# Editing a minibinder against PucB

The target is the purine catabolism protein PucB from Cognatishimia.

Target sequence: MKTIGILLAAGKSQRFGPEDKLLSTYQGQPLCRYAAEAMRASDADGLVVCISNPSLEPEFDGFQVTRCGGLQSDSLKAGIKAAIALNADRILVALADMPHITTGTLNTLLETKASLAACTKNGNRPTVPALFDHTYFDALLKLEGDQGARMLLQQVAAENMVQISPVEAFDVDTQADLSGPQA

Starting binder: QYYLPPEARRRLEELDRRMGEQLGPLFARHANEPDGWYVTERELEILMAAVRRAARRIAREAEAAQ

Structure prediction before any mutation:
């Protein structure tokens, strides 16, 4: 059984401004490095990153880089296609703007025996990082917009949710978020 | 900086080929260093993470074959 980690790093945030937030300094290094390092240290069998900004490439050594057009749904589809080309039986999807996601959380997801596992902040609403086995690949490839993947995550059974703290779930969306989750 | 002699770099290149060729850009940055590589601490950490993933996969596959 082969699991490919997919790091989504192609998203833009209008609330952040014209600069690429993933290259902005967060706690002393580029924001994208934290999730990339957590993924590299995980038990995934291989790693794919989806980017639209070529300046991000030097940050993703150890990942197979896939370019996409900047929409998050296109990014996920490009990542899944790259994972299938690497003979993935499962994918583990994470976001590059979530700097506090831990390798331990990723490994807990990777240990699942289920077809679908996900994180949750509050026990009821599933979120990324999330794991999908190959039975979900066709459905994921047919999605339009980023809300469709969230709809598939609603199928996750409660016993296959991994609790994460608000700190771990924190994502950078605005310039103020670069000061950390309690800014 | 850390020094990787030619034998170590060849073994890392071989490992990467078996694991899906995910270190190509890192290897390309060092292609003009024929007598071994001088890697940064960050590059060494990336290489070691790749080795750990490969070793864990090999161990899982050996366990499943039992």
């Amino acid at each position: 059984m082969k699991t490919i980690g997919i790091l989504l790093a192609a998203g833009k945030s209008q609330r952040f401004g014209p600069e690429d937030k993933l290259l902005s300094t967060y706690q002393g290094q580029p924001l994208c490095r934290y999730a990339a390092e957590a993924m590299r240290a995980s038990d995934a069998d291989g790693l794919v990153v989806c980017i639209s900004n070529p300046s991000l490439e030097p940050e993703f050594d150890g990942f197979q880089v896939t370019r996409c057009g900047g929409l998050q749904s296109d990014s996920l589809k490009a990542g899944i296609k790259a994972a299938i080309a690497l003979n993935a039986d499962r994918i583990l999807v994470a976001l590059a703007d979530m700097p506090h996601i831990t390798t331990g959380t990723l490994n807990t997801l990777l240990e699942t025996k289920a077809s679908l596992a996900a994180c949750t902040k509050n026990g009821n609403r599933p979120t990324v990082p999330a794991l999908f086995d190959h039975t979900y690949f066709d459905a994921l490839l047919k999605l339009e917009g980023d809300q469709g993947a969230r709809m598939l995550l609603q199928q996750v059974a409660a016993e296959n949710m991994v609790q994460i703290s608000p700190v771990e779930a924190f994502d950078v969306d605005t310039q103020a978020d670069l000061s950390g989750p309690q800014a | 900086q850390y020094y990787l002699p030619p034998e170590a770099r060849r073994r890392l290149e071989e490992l990467d080929r078996r694991m899906g060729e995910q270190l190509g850009p890192l290897f390309a940055r060092h292609a003009n260093e024929p007598d071994g590589w001088y890697v940064t601490e960050r590059e060494l950490e990336i290489l070691m993470a790749a080795v750990r993933r490969a070793a864990r996969r090999i161990a899982r596959e050996a366990e499943a074959a039992q």

Every structure and every change in binding described here comes from computation, not from measurement.

## A49N

Binder A49, in helix 3, rests against target R40. What happens when it becomes a larger, polar asparagine?

Result: The edit is computed to be unfavorable. The model cannot place the variant reliably, so there are no new contacts to explain the loss. The starting design remains the parent.

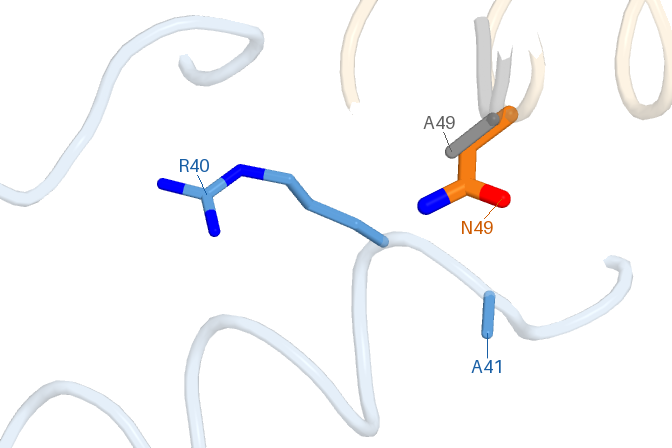
A49N beside target R40 and A41, with the old side chain in gray, the new one in orange and target residues in blue. Dashes in these pictures mark polar contacts in a single prediction; only those that persist from model to model count as bonds in the text.

## R29K and A49V

Binder R29, in helix 2, forms a salt bridge with target D61, and A49 touches target R40. Can lysine and valine do these jobs?

Result: By the model, this variant is less likely to bind, and its position is uncertain. Lysine keeps the charge but has less reach, while valine adds branching. Either could be responsible.

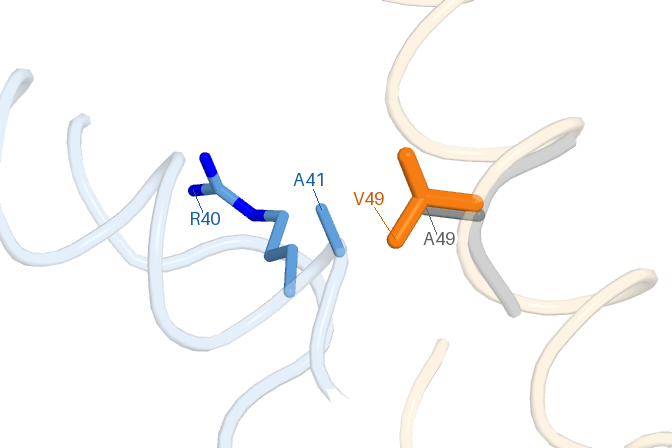
A49V, overlaid on the parent's pose, with target R40 and A41.

## R29A, R42H and R53L

Binder R29 pairs with target D61. In helix 3, R42 pairs with target E59 and hydrogen-bonds to its backbone, while lying near target R33 and R40. Binder R53 bonds to the backbone of target R40 and touches L47. Can the binder spare all three arginines?

Result: The combination is computed to be unfavorable, with no dependable binding geometry. Losing several polar links probably hurts, though their shares cannot be separated.

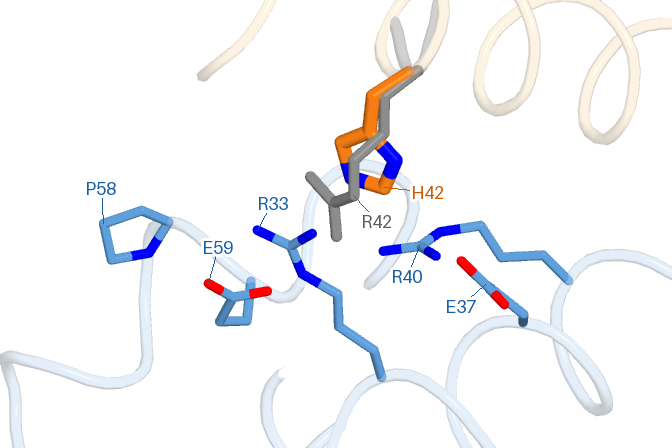
R42H, overlaid on the parent's pose, with target R33, E37, R40, P58 and E59.

## M19A, A49T and R57N

Binder M19, in helix 1, grazes target D45, and A49 meets target R40. Binder R57, in helix 3, lies against target D45, near the positive K2. How do alanine, threonine and asparagine fare here?

Result: Binding becomes less likely, by the model. It finds no clear placement, and the cost cannot be assigned to one edit.

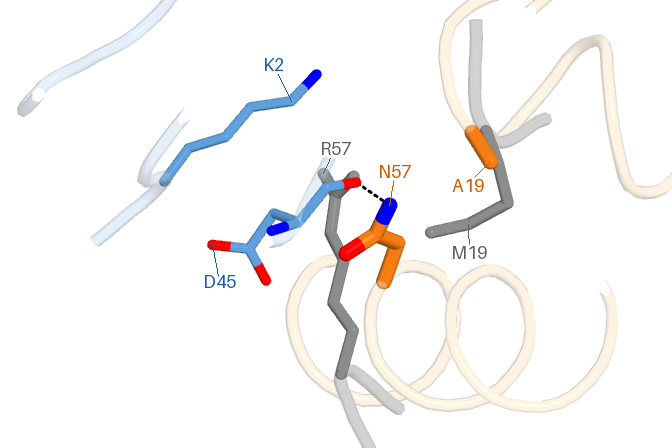
R57N and M19A with target K2 and D45.

## R57I

Binder R57 touches target D45 but puts a positive charge near target K2. What does a neutral, hydrophobic isoleucine do?

Result: The edit is computed to be strongly favorable, and this variant becomes the parent. I57 still packs against target D45, so it plausibly removes repulsion while keeping a useful contact. Binder R53 gains contact with target D45 and a hydrogen bond to the A44 backbone. Binder Q22 picks up target F63 but loses its bond to the L47 backbone.

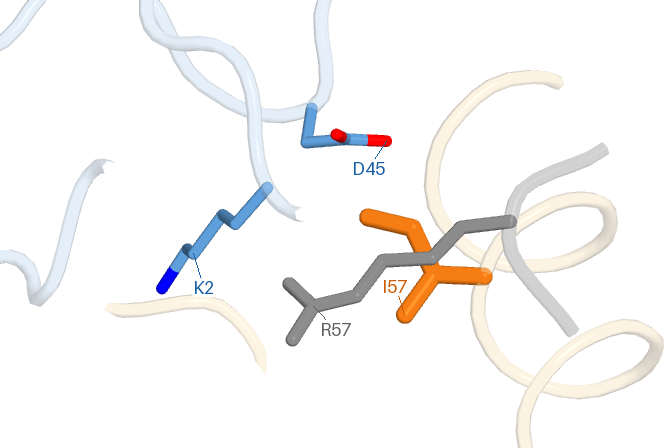
R57I with target K2 and D45.

## Q22S and I46W

Binder Q22, in a loop, makes a backbone-to-backbone hydrogen bond with target G62 and lies along G62, F63 and Q64. Binder I46, in helix 3, nestles against target R40 and D61. What if one shrinks and the other grows?

Result: The variant is far less likely to bind, by the model, and has no settled position. Tryptophan may be too bulky, but serine could also contribute.

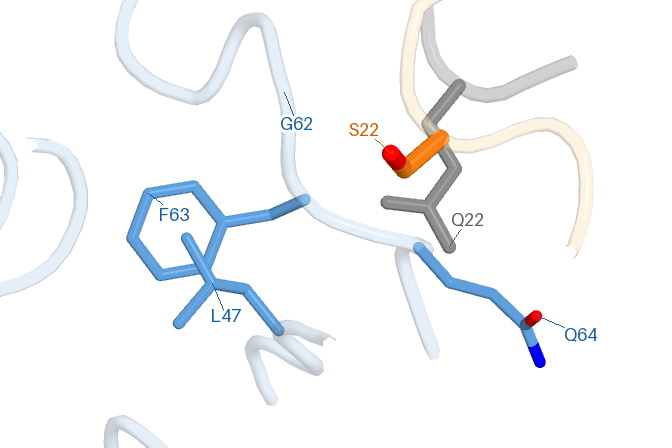
Q22S with target L47, G62, F63 and Q64.

## Q22I

Binder Q22 lies along target G62 to Q64 and bonds to the G62 backbone. Does a hydrophobic side chain suit this loop?

Result: Isoleucine is computed to be highly unfavorable. It touches only target G62, and the backbone bond disappears. Binder R56 also loses a bond to the target A44 backbone, and I57 leaves target D45. Branching next to the main chain may keep the loop from lying close.

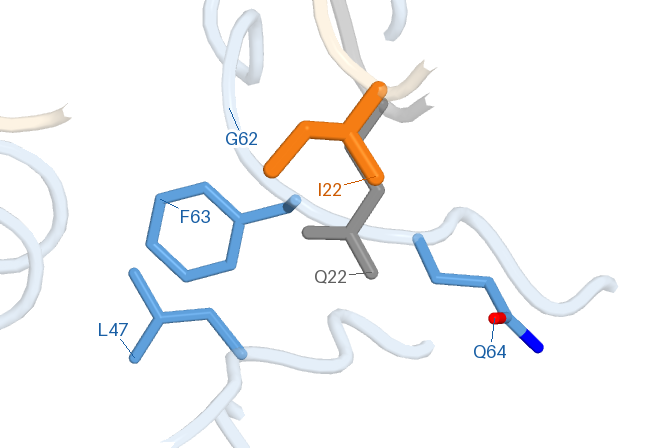
Q22I with target L47, G62, F63 and Q64.

## Q22N, L26I and I46K

Binder Q22 bonds to target G62. L26, in helix 2, touches target D61, and I46 contacts target R40 and D61. What follows from a shorter amide, a reshaped hydrophobe and a new charge?

Result: By the model, binding is much less likely, and no trustworthy arrangement emerges. Lysine might be repelled by target R40, but any of the three edits could matter.

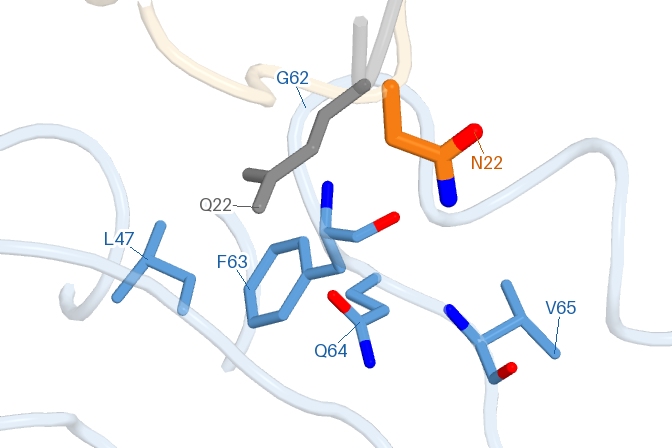
Q22N, overlaid on the parent's pose, with target L47, G62, F63, Q64 and V65.

## Q22A and A49N

Binder Q22 bonds to target G62 and also touches F63 and Q64, while A49 touches target R40. How do alanine and asparagine work together?

Result: The pair is computed to be favorable and is carried forward. A22 keeps the backbone bond and contacts with target G62 and F63, suggesting that a long side chain is dispensable. N49 reaches target A41 as well as R40. Neither edit earns sole credit, and since A49N alone was unfavorable in the starting design, its effect may depend on the surrounding sequence.

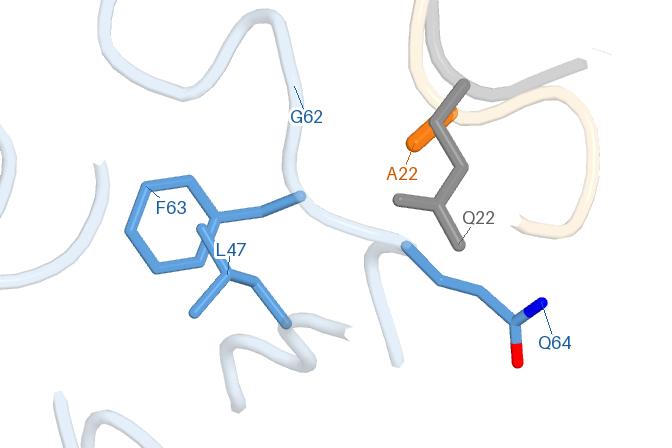
Q22A with target L47, G62, F63 and Q64.

## E21G and T40S

Binder E21 and T40 both sit in loops, without lasting contact with the target. Does making them smaller matter?

Result: The variant is more likely to bind, by the model, and becomes the parent. Neither new residue holds a target contact, so the interface offers no direct explanation. Glycine might ease the loop's shape beside binder A22, but that is conjecture.

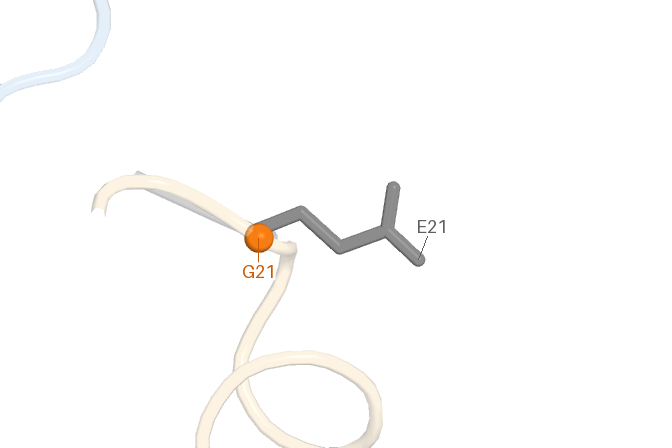
E21G, with no target residue close enough to be drawn.

## I46D

Binder I46 packs against target R40 and D61. Can an aspartate take its place between these opposite charges?

Result: The edit is computed to be very unfavorable, leaving the binder's placement in doubt. Aspartate could attract R40, but it probably repels D61 and sacrifices nonpolar packing.

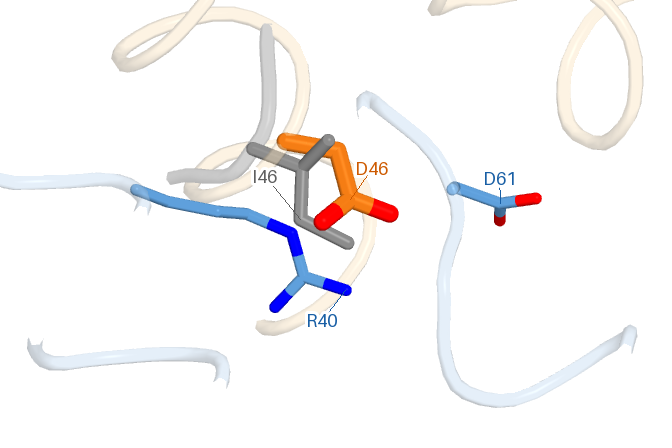
I46D, overlaid on the parent's pose, with target R40 and D61.

## P34E

Binder P34 lies in a loop and makes no persistent target contact. What comes of exchanging its rigid ring for glutamate?

Result: The model finds the variant about as likely to bind as the parent, which is retained. E34 also stays clear of the target, the probable reason it matters little.

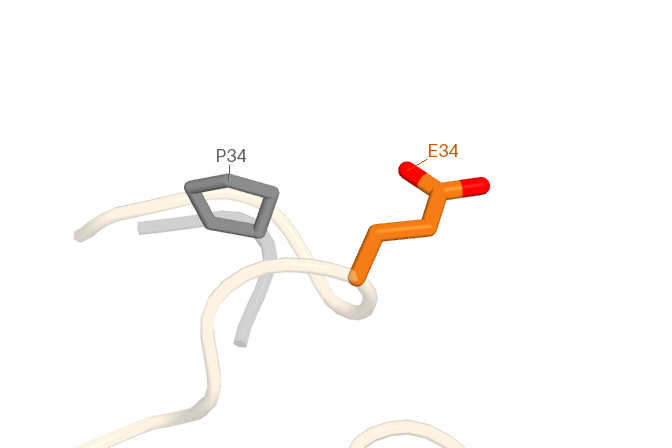
P34E, with no target residue close enough to be drawn.

## R42E

Binder R42 touches target R33 and sits near R40, both positive, while forming a salt bridge and a hydrogen bond with target E59. What does reversing its charge do?

Result: Reversal is computed to be strongly unfavorable. E42 only brushes target R33, and both links to E59 vanish. Binder L23 loses contact with target G62, and R53 loses a bond to the target M39 backbone. Pairing with E59 apparently outweighs the nearby repulsion. Unlike R57, this arginine has a salt bridge to offset its like-charged neighbors.

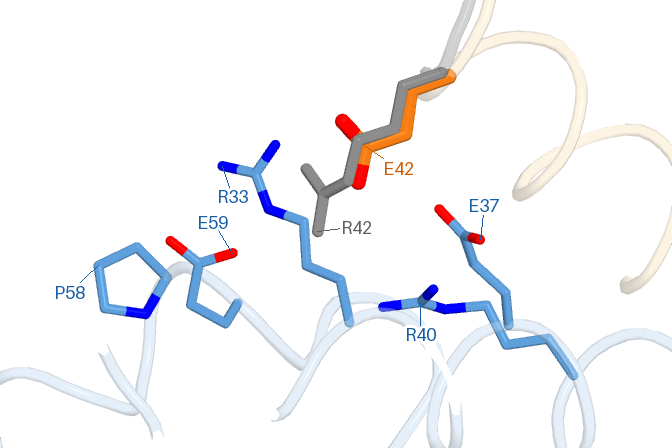
R42E with target R33, E37, R40, P58 and E59.

## R18E and E45R

Binder R18, in helix 1, and E45, in helix 3, have no regular target partners. What if they trade charges?

Result: The pair is computed to be roughly neutral and is not adopted. E18 stays off the target, while R45 forms a salt bridge with target E37. Binder R53 loses its bond to the target M39 backbone, which may offset the gain.

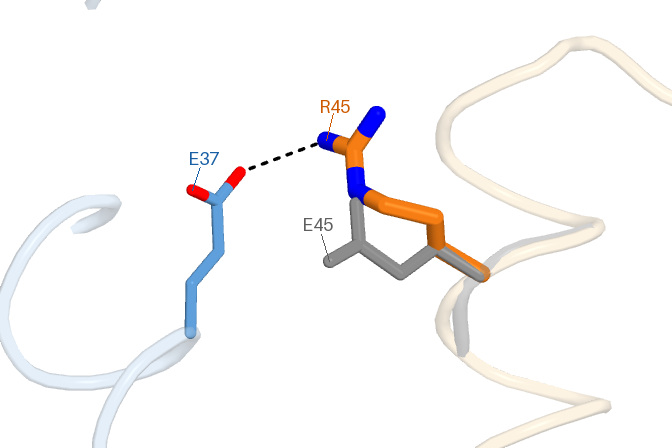
E45R with target E37.

## P25T, R42Q and R60Q

Binder P25, in helix 2, skims target D61. R42 pairs with target E59, and R60, in helix 3, with target D45. Can neutral polar residues stand in?

Result: This variant is much less likely to bind, by the model, which cannot position it with confidence. Removing two salt bridges is a plausible cause, though the proline edit may contribute.

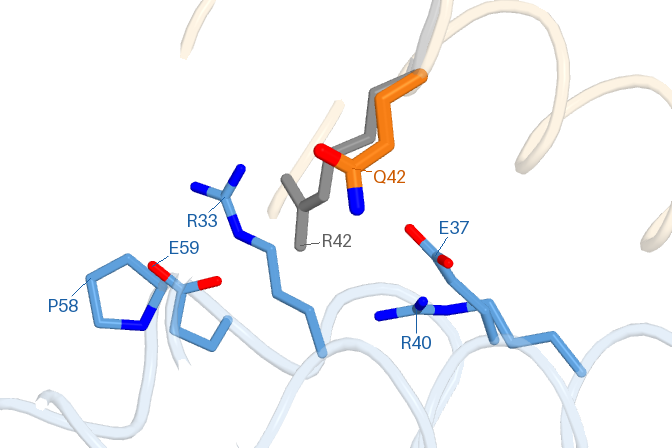
R42Q, overlaid on the parent's pose, with target R33, E37, R40, P58 and E59.

## L23F

Binder L23, in helix 2, lies against target D61 and G62. How does an aromatic ring fit here?

Result: The edit is computed to be unfavorable. F23 touches the same residues, and the backbones of binder G20 and G21 gain hydrogen bonds to target Q64, while binder R56 loses one to the target S42 backbone. The ring may shift the fit, but the contacts do not clearly explain the decline.

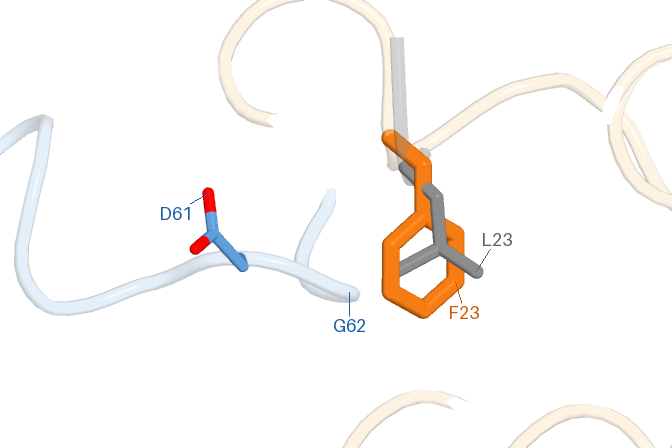
L23F with target D61 and G62.

## E45R

Binder E45 has no stable contact with the target. What does arginine do here on its own?

Result: By the model, the likelihood of binding is essentially unchanged, and the parent stays. R45 again pairs with target E37, but binder R53 and R56 lose bonds to the backbones of target M39 and S42, respectively. The gains and losses may cancel.

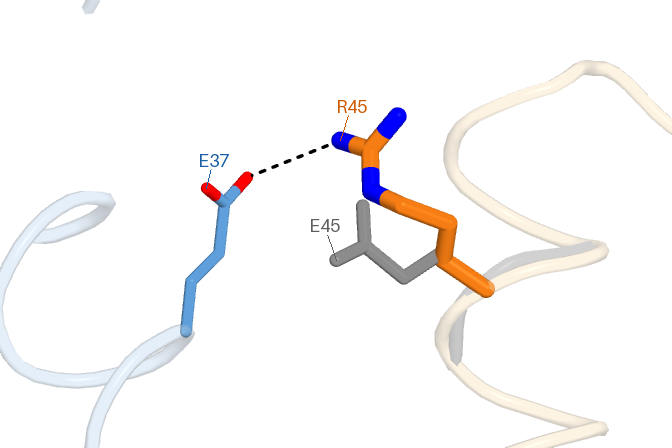
E45R with target E37.

## R18E, H30R and E45R

Binder R18, E45 and, in helix 2, H30 all lack sustained target contacts. What happens when the charge swap is joined by an arginine at position 30?

Result: The combination is computed to be favorable, and all three edits are kept. R45 pairs with target E37, and binder R29 gains contact with target P58. Binder R42, R53 and R56 lose bonds to the backbones of target E59, M39 and S42, respectively. Since the other two edits were neutral together, H30R appears to make the difference in this setting. Neither R30 nor E18 holds a target contact, so the effect may be indirect, perhaps through neighboring R29.

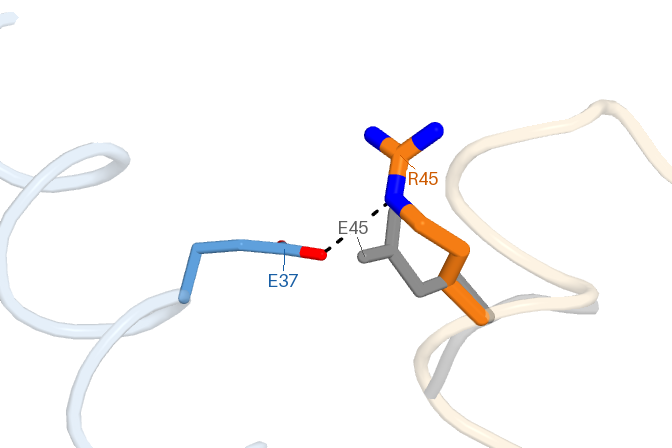
E45R with target E37.

## What this target wants from a binder

The best design carries R18E, E21G, Q22A, H30R, T40S, E45R, A49N and R57I. By the model, it is far more likely to bind than the starting design, and its interface is predicted with confidence.

Final binder: QYYLPPEARRRLEELDREMGGALGPLFARRANEPDGWYVSERELRILMNAVRRAARIIAREAEAAQ

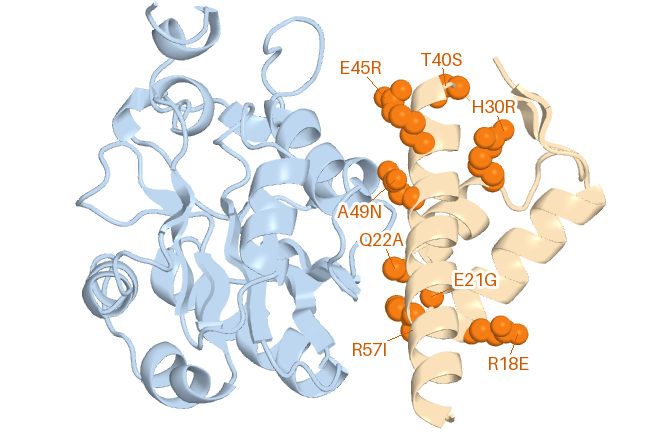
The whole final complex, with the target in pale blue, the binder in pale orange and side chains that differ from the start as orange spheres.

The predictions favor arginines facing the target's acidic residues: binder R29 with D61, R42 with E59, R56 with D43 and R60 with D45. Binder R53 adds hydrogen bonds to the backbones of target R40 and A44. Of these arginines, only R42 is tested alone. The bridge from binder R45 to target E37 brings no predicted gain by itself.

Among these charges, the predictions favor moderately sized hydrophobic side chains: binder L23 and L26 against target D61, I46 against R40 and D61, and I57 against D45. Alanine serves at binder position 22, where the backbone bonds to target G62. Asparagine fits at position 49, against target R40 and A41, at least alongside A22 and I57.

The predictions argue against an acidic residue at binder position 42 or 46, isoleucine at 22, phenylalanine at 23, and arginine at 57, near target K2.